Q: The target is a Bet v I/Major latex protein domain-containing protein from Papaver, possibly just one domain of it: MAQLHKLGFEAETKCSADKYFGMFSYNVTQLPKFVPSMFKSVEITEGDGTSIGSSRLWKYTIEGPEMALKDRLTSFNKEKRSMAYEFTEGEIMNYYKTLNVKLDVVPKQCATGNGSFVKWSLEFEKVNADIPDPTAYMDALQLVTNELSSRLY

The starting design is a 66-residue minibinder: MSKKELLKRARKFFEKYKRLFKEINPKSKYPSPGGINQPIFYQAARSKFKDEPKEDIKKAVRKIYQ

In silico complex, binder last:
């Protein structure tokens, strides 16, 4: 009885849509410079980082010990500043049969090009009913968004 | 609920959840009490104590893992 669940949030940021979207796409390996408290490293392990099937290895800390995961890009649209990926490896996959992530970034309509609206979505199937929603990962994405808003401004 | 009462209930809940989680997470490579990663138990505590402020839940979980 696996069911597909969904969580998400929207936030306004001070940085431009291109800078924010680029931080998770073209410049993803630079995240440890901007959010060192969470990201130890991000490495492109297959592909070029923006082609479908590109894979990344994340070493990160939400709370407690450092963890690792791998993901794979499943959709990418530069013009709409939209991308999606699935988690493929890591301890997190012990709890979720599938966990998909989507990022959508929309520029604020202003002449300066400053500011953007960001939407993060998680879509997931739990391995059983006792598995909680991935709210720690939602909280982590909110924290990262707040940090990037000020640091990429 | 008081923060002392929340911690007491969260510790009790941790012991119950720990038994369940050993069946689910046999291959964990990360050091954690009872083999449960701190973020994973936080998620369970958020669900269990949904009416409590998330910062209070986070602090209680931190005390369990220290």
């Amino acid at each position: 009885m696996a069911q597909l669940h969904k969580l998400g949030f929207e936030a306004e940021t001070k940085c431009s849509a291109d800078k924010y979207f680029g931080m998770f796409s073209y410049n993803v390996t630079q995240l440890p410079k901007f959010v060192p408290s969470m990201f130890k490293s991000v490495e492109i392990t297959e592909g070029d980082g923006t082609s479908i099937g590109s894979s990344r290895l994340w070493k990160y800390t939400i709370e407690g010990p450092e963890m690792a995961l791998k993901d794979r890009l499943t959709s990418f649209n530069k013009e709409k500043r939209s991308m999606a990926y699935e988690f493929t490896e890591g301890e997190i996959m012990n709890y979720y049969k599938t966990l998909n992530v989507k990022l959508d970034v929309v520029p604020k309509q202003c002449a300066t090009g400053n500011g953007s609206f960001v939407k993060w979505s998680l879509e997931f199937e739990k391995v059983n009913a006792d598995i909680p929603d991935p709210t720690a990962y939602m909280d982590a994405l909110q924290l990262v968004t707040n940090e990037l808003s000020s640091r990429l401004y | 609920m008081s923060k002392k009462e929340l911690l007491k209930r969260a510790r009790k809940f941790f012991e119950k959840y720990k038994r369940l989680f050993k069946e689910i997470n046999p291959k964990s490579k990360y050091p954690s009490p009872g083999g449960i990663n701190q973020p994973i138990f936080y998620q369970a505590a958020r669900s269990k104590f949904k009416d409590e402020p998330k910062e209070d839940i986070k602090k209680a979980v931190r005390k369990i893992y220290q």

Where do they meet?

A: Every structure and binding effect here is computed rather than measured. Binder helix 1 lies against target Tyr95, Asp130 and Ile131, and the following loop reaches target Met67 and Glu91. Helix 2 spans the site from target Ile62 to the Pro132–Ala136 stretch. Binder Arg46 and Lys54 form salt bridges with target Asp139, and binder Arg62 with target Glu63.

Q: How does predicted affinity change with p.Pro33Ser?

A: It holds about steady, so the start remains the working design. Neither residue at this loop position touches the target consistently. Binder Ser28 and Tyr30 lose contacts with target Glu91, and Tyr30 with target Met67, at no apparent cost.

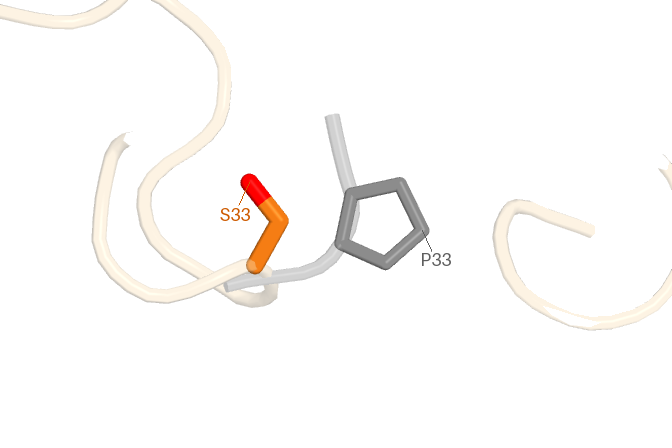
The site of p.Pro33Ser, old side chain gray and new orange, with no target residue (blue in other close-ups) near enough to draw. Here and below, any dashes link polar atoms that lie close in one sampled model; the text goes by what most predictions agree on, which may be fewer bonds.

Q: Does p.Tyr30Asp/p.Tyr42His improve recognition of the target?

A: No, predicted recognition worsens. Binder Tyr30 rests on target Met67 and Glu91, whereas Asp30 hydrogen-bonds to target Tyr95. Binder His42 trades tyrosine's contacts with target Ala136 and Asp139 for Glu63. Losing either tyrosine could be responsible, as could bringing a carboxylate to an acidic surface.

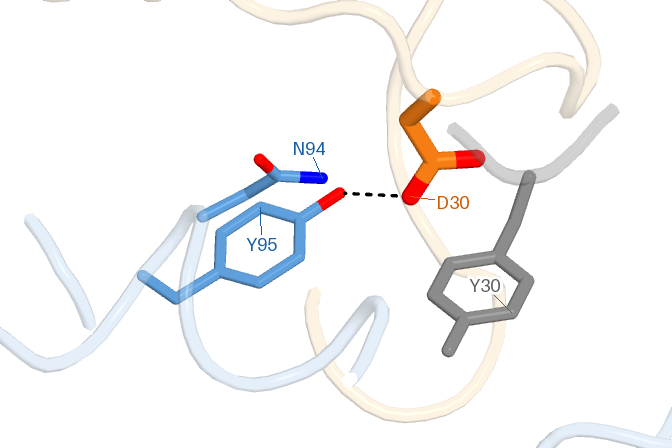
p.Tyr30Asp beside target Asn94 and Tyr95, with the old binder laid onto the new pose.

Q: Does p.Leu20Asn/p.Arg62Lys make a better binder?

A: No, a worse one is predicted. Binder Asn20 loses leucine's packing against target Asp130, and binder Lys62 loses the salt bridge to target Glu63. Lysine keeps the charge but may lack the reach, though the two effects cannot be separated.

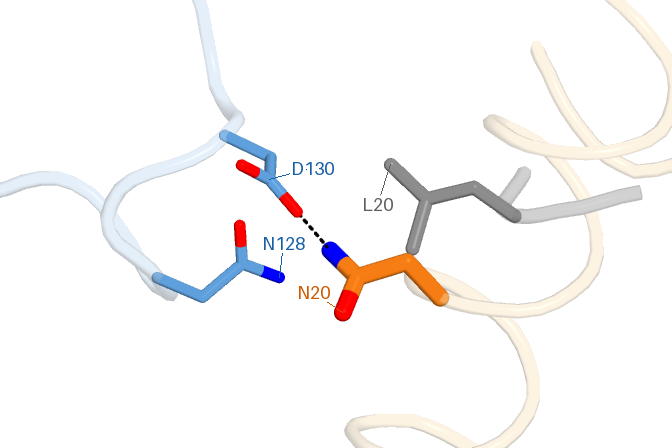
p.Leu20Asn near target Asn128 and Asp130.

Q: What happens to predicted affinity with p.Phe21Ile/p.Gln38Asp?

A: It falls sharply, and no reliable bound arrangement emerges, so new contacts cannot be read. Beforehand, binder Phe21 meets target Tyr95 and binder Gln38 meets target Glu63. Removing an aromatic ring and placing acid beside acid could both hurt.

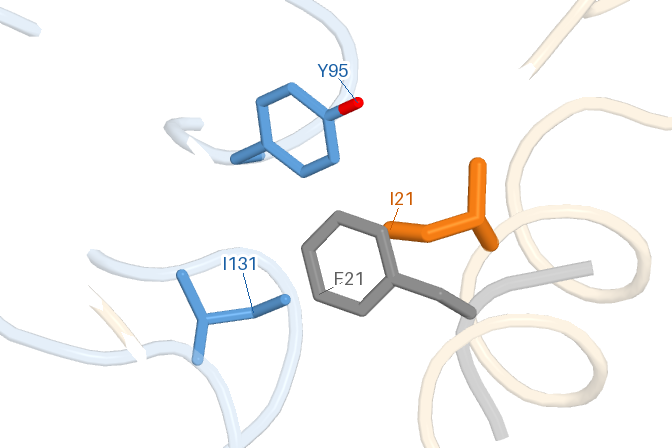
p.Phe21Ile with target Tyr95 and Ile131.

Q: Is recognition improved by p.Asn37Tyr/p.Gln38Ser?

A: No, it is predicted to worsen. Binder Asn37 touches target Met67 and hydrogen-bonds to Glu91; the bulkier tyrosine lies against target Glu63 instead. Binder Ser38 loses glutamine's contact with that same glutamate, perhaps because it is too short.

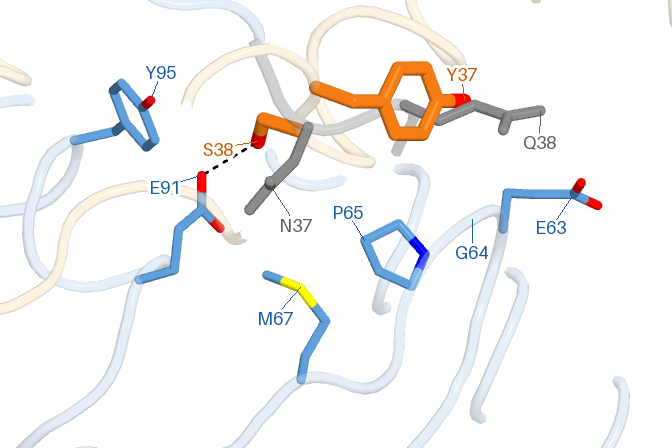
p.Asn37Tyr/p.Gln38Ser among target Glu63, Met67, Glu91 and Tyr95.

Q: Is the binder better with p.Pro39Ile?

A: Yes, it is predicted to be far better, and this becomes the working design. Like proline, binder Ile39 sits against target Ile62 and Met67, but the pose shifts. Binder Lys16 gains a salt bridge to target Asp130 and binder Ile36 reaches target Met67, while binder Leu20, Asn25 and Ser28 lose contacts. Isoleucine probably suits this hydrophobic patch better, and it restores the backbone NH that proline lacks, which may steady helix 2.

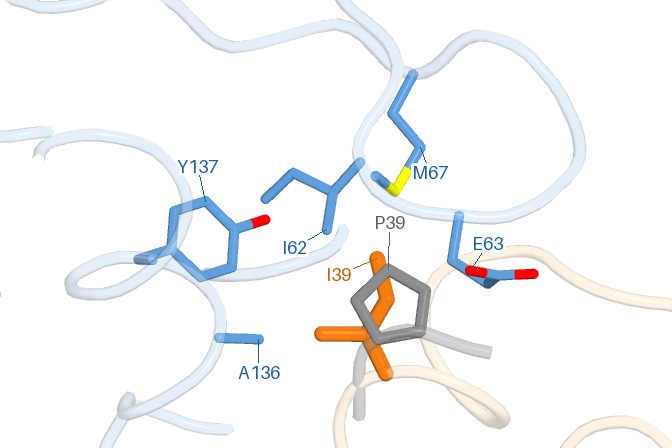
p.Pro39Ile with target Ile62, Glu63, Met67, Ala136 and Tyr137.

Q: How does predicted affinity respond to p.Pro33Ser/p.Lys58Arg?

A: It stays about level, and neither substitution is kept. Binder Ser33 loses proline's faint contact with target Pro65. Binder Arg58 bridges to target Asp139, where lysine only grazes target Glu63. That aspartate already has positive partners, so another may add little.

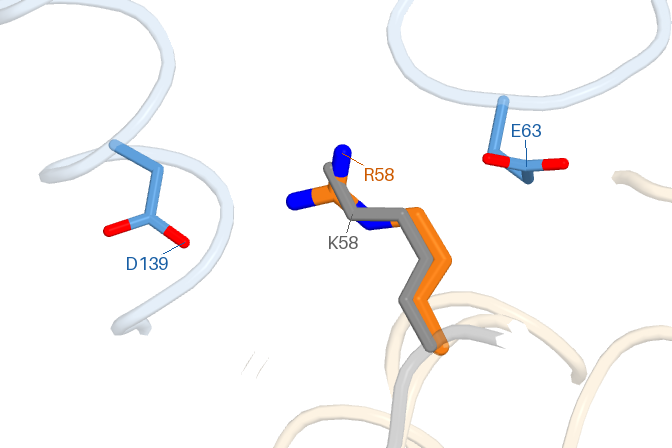
p.Lys58Arg with target Glu63 and Asp139.

Q: Does p.Lys8Glu/p.Lys16Leu give better recognition?

A: No, modelled recognition worsens. Binder Leu16 cannot keep lysine's salt bridge to target Asp130, and its packing there goes too. Binder position 8 has no lasting target contact either way, but both substitutions make the binder less positive, which may matter against an acidic site.

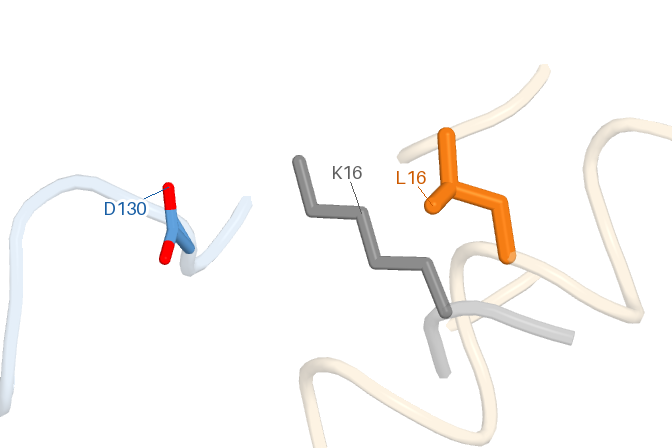
p.Lys16Leu beside target Asp130.

Q: Does p.Pro26Lys/p.Pro33Ser improve the binder?

A: Yes, predicted binding improves, and both substitutions enter the working design. Binder position 26 makes no steady contact before or after, and Ser33 only brushes target Pro65, as proline does, plus Glu91. The gains are nearby: binder Ser28 and Lys29 engage target Asn94, and binder Ser32 hydrogen-bonds to target Glu91. Removing the prolines may let the loop settle. Since p.Pro33Ser brings no gain in earlier rounds, Lys26 or the combination may be what matters.

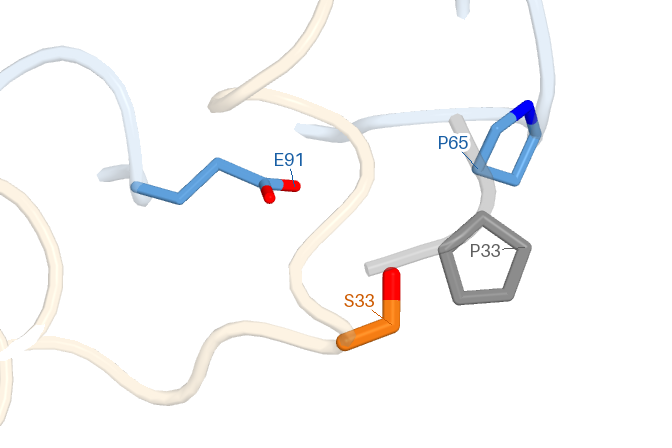
p.Pro33Ser near target Pro65 and Glu91, with the old binder laid onto the new pose.

Q: What does p.Ser33Thr do to predicted affinity?

A: It leaves it about the same, so serine stays. Binder Thr33 still skims target Glu91, though no longer Pro65. Such light contact seems to give the extra methyl group little to do.

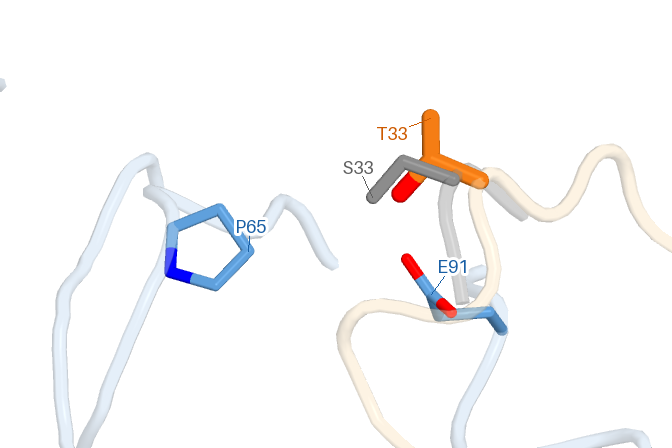
p.Ser33Thr near target Pro65 and Glu91.

Q: Is the target recognized better with p.Phe21Ile/p.Arg62Met?

A: No, computed recognition declines. Binder Ile21 scarcely reaches target Tyr95, against which phenylalanine packs. Binder Met62 still lies against target Glu63 but has no charge for a salt bridge. Binder Lys16 also loses target Asp130, and new hydrogen bonds elsewhere apparently do not compensate.

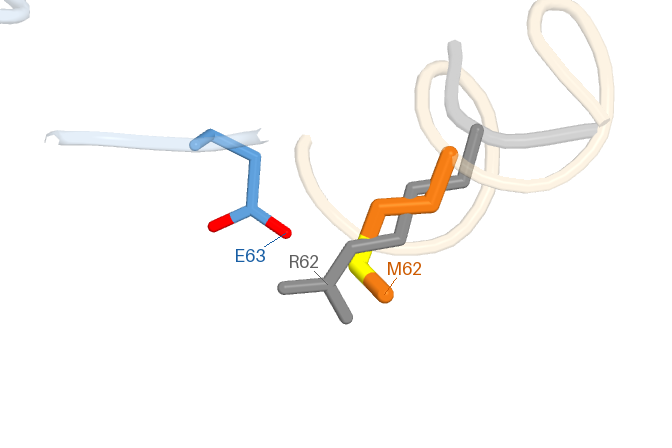
p.Arg62Met beside target Glu63.

Q: Does p.Ala44Trp make it a better binder?

A: No, the prediction is for a worse one. Binder Trp44 keeps alanine's contact with target Pro132 and adds a hydrogen bond to the backbone of target Asp130. However, binder Lys16 and Tyr17 both lose their hold on that aspartate, suggesting that the large ring displaces helix 1.

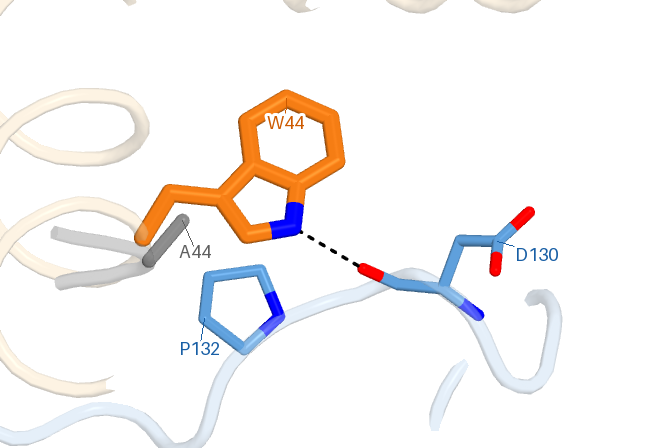
p.Ala44Trp with target Asp130 and Pro132.

Q: Which way does predicted affinity move with p.Leu20Arg?

A: It falls. Binder Leu20 rests against target Asp130 and Ile131; arginine forms a salt bridge to the former but leaves the latter. Binder Lys16 and Tyr17 again lose target Asp130, so the new charge seems to compete with existing partners.

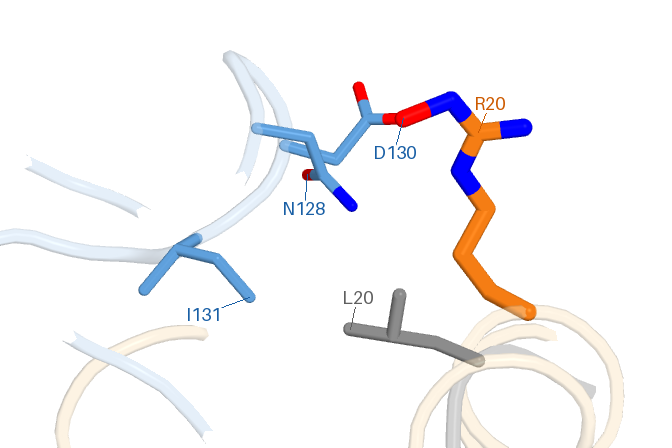
p.Leu20Arg with target Asn128, Asp130 and Ile131.

Q: Does p.Tyr30His improve recognition?

A: No, predicted recognition is essentially unaffected, and tyrosine stays. In the working design, binder Tyr30 lies across target Glu89, Gly90, Met93 and Asn94. Histidine preserves that packing and the backbone bond to Asn94, but drops the hydrogen bond to the backbone of target Thr88. A flat ring may matter more than the hydroxyl.

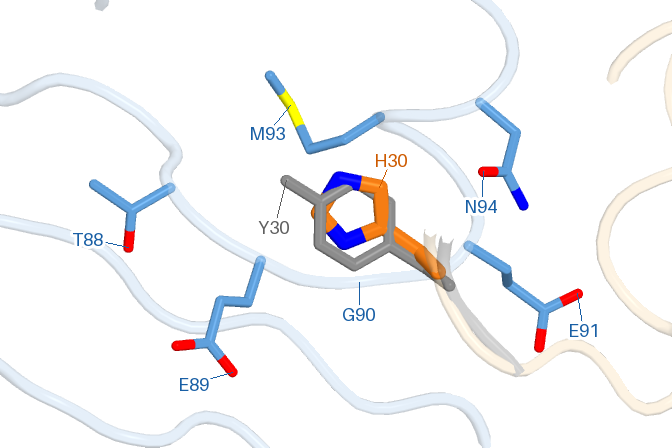
p.Tyr30His with target Thr88, Glu89, Gly90, Met93 and Asn94.

Q: Is p.Ile24Val a better binder?

A: No, it is predicted to be about the same, and isoleucine is retained. Binder Val24 still packs against target Asn94 and Tyr95, so a slightly smaller branched side chain appears sufficient.

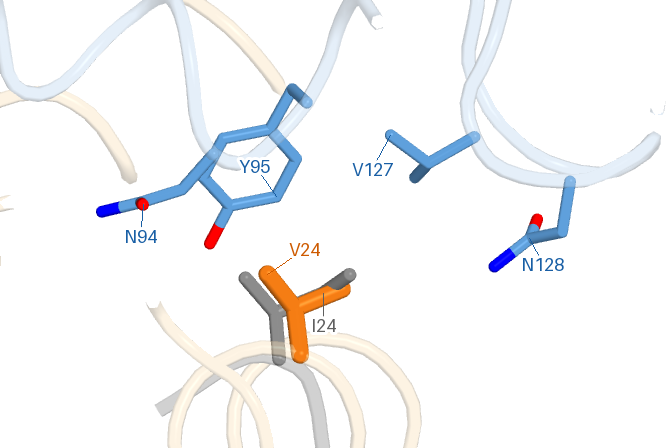
p.Ile24Val with target Asn94, Tyr95, Val127 and Asn128.

Q: How does p.Phe21Ile/p.Ile24Ala affect predicted affinity?

A: It drops. Both new side chains only graze target Tyr95, binder Ala24 no longer reaches target Asn94, and binder Lys16 and Ser32 lose polar contacts. Thinner hydrophobic cover on the tyrosine is a plausible cause, although neither substitution is tested alone.

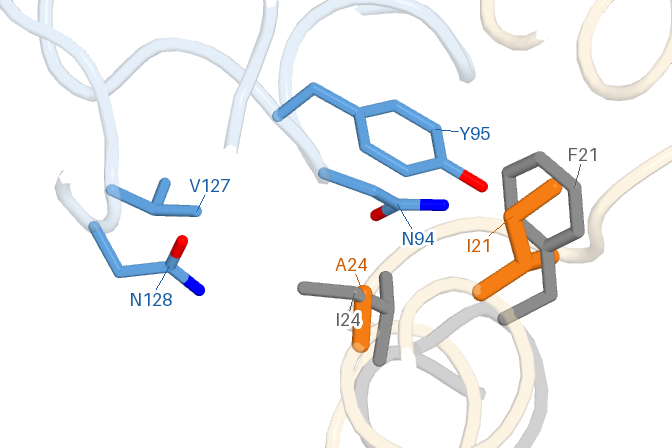
p.Phe21Ile/p.Ile24Ala with target Asn94, Tyr95, Val127 and Asn128.

Q: Does recognition improve with p.Ile40Ala?

A: No, it is predicted to become far worse. Binder Ile40 spans target Tyr95 and Pro132, whereas alanine reaches only the tyrosine. Binder Ile36 also loses target Met67, and binder Lys16 loses target Asp130. Despite new contacts from binder Asn37 and Ile39, the interface seems to need this hydrophobic bulk at its centre.

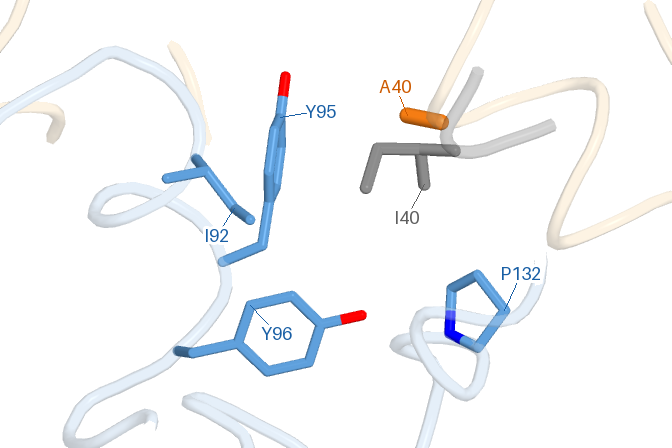
p.Ile40Ala among target Ile92, Tyr95, Tyr96 and Pro132.

Q: Which design ranks best overall?

A: The one carrying p.Pro26Lys/p.Pro33Ser/p.Pro39Ile, which has a confidently modelled interface and is predicted to bind far better than the start: MSKKELLKRARKFFEKYKRLFKEINKKSKYPSSGGINQIIFYQAARSKFKDEPKEDIKKAVRKIYQ

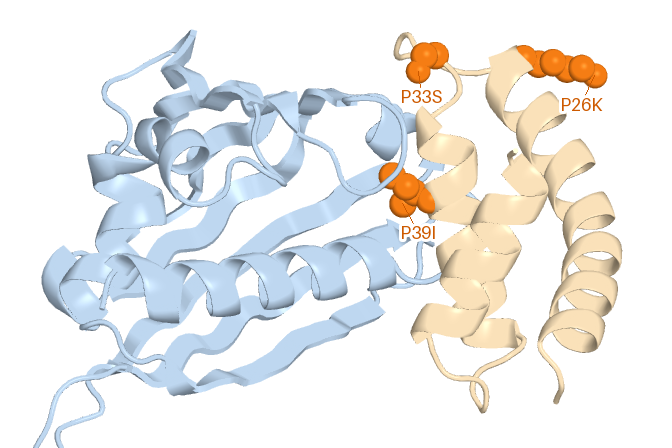
The whole final complex, target pale blue and binder pale orange, with side chains that differ from the start as orange spheres.

Q: What does this target want from a binder?

A: The predictions favor a hydrophobic centre on helix 2, with binder Ile39 against target Ile62 and Met67, and binder Ile40 between target Tyr95 and Pro132. Single substitutions support both. Binder Phe21 and a branched residue at 24, isoleucine or valine, cover target Tyr95, though the case for phenylalanine rests on paired substitutions. Tyrosine or histidine serves at binder position 30, and the design fares better with both Pro26 and Pro33 replaced.

Around that centre, they favor positive partners for the target's acids: binder Lys16 for Asp130, Arg62 for Glu63, and Arg46 and Lys54 for Asp139. Those last two binder residues are never varied, nor is Gln43, which hydrogen-bonds to target Tyr96 and nearby backbone, so their importance is inferred from contacts alone.

The predictions argue against proline at binder position 39, alanine at 40, tryptophan at 44 and arginine at 20. Every variant that adds an acidic residue also fares worse, though always alongside another substitution. A new hydrogen bond or salt bridge should be weighed against the contacts it displaces.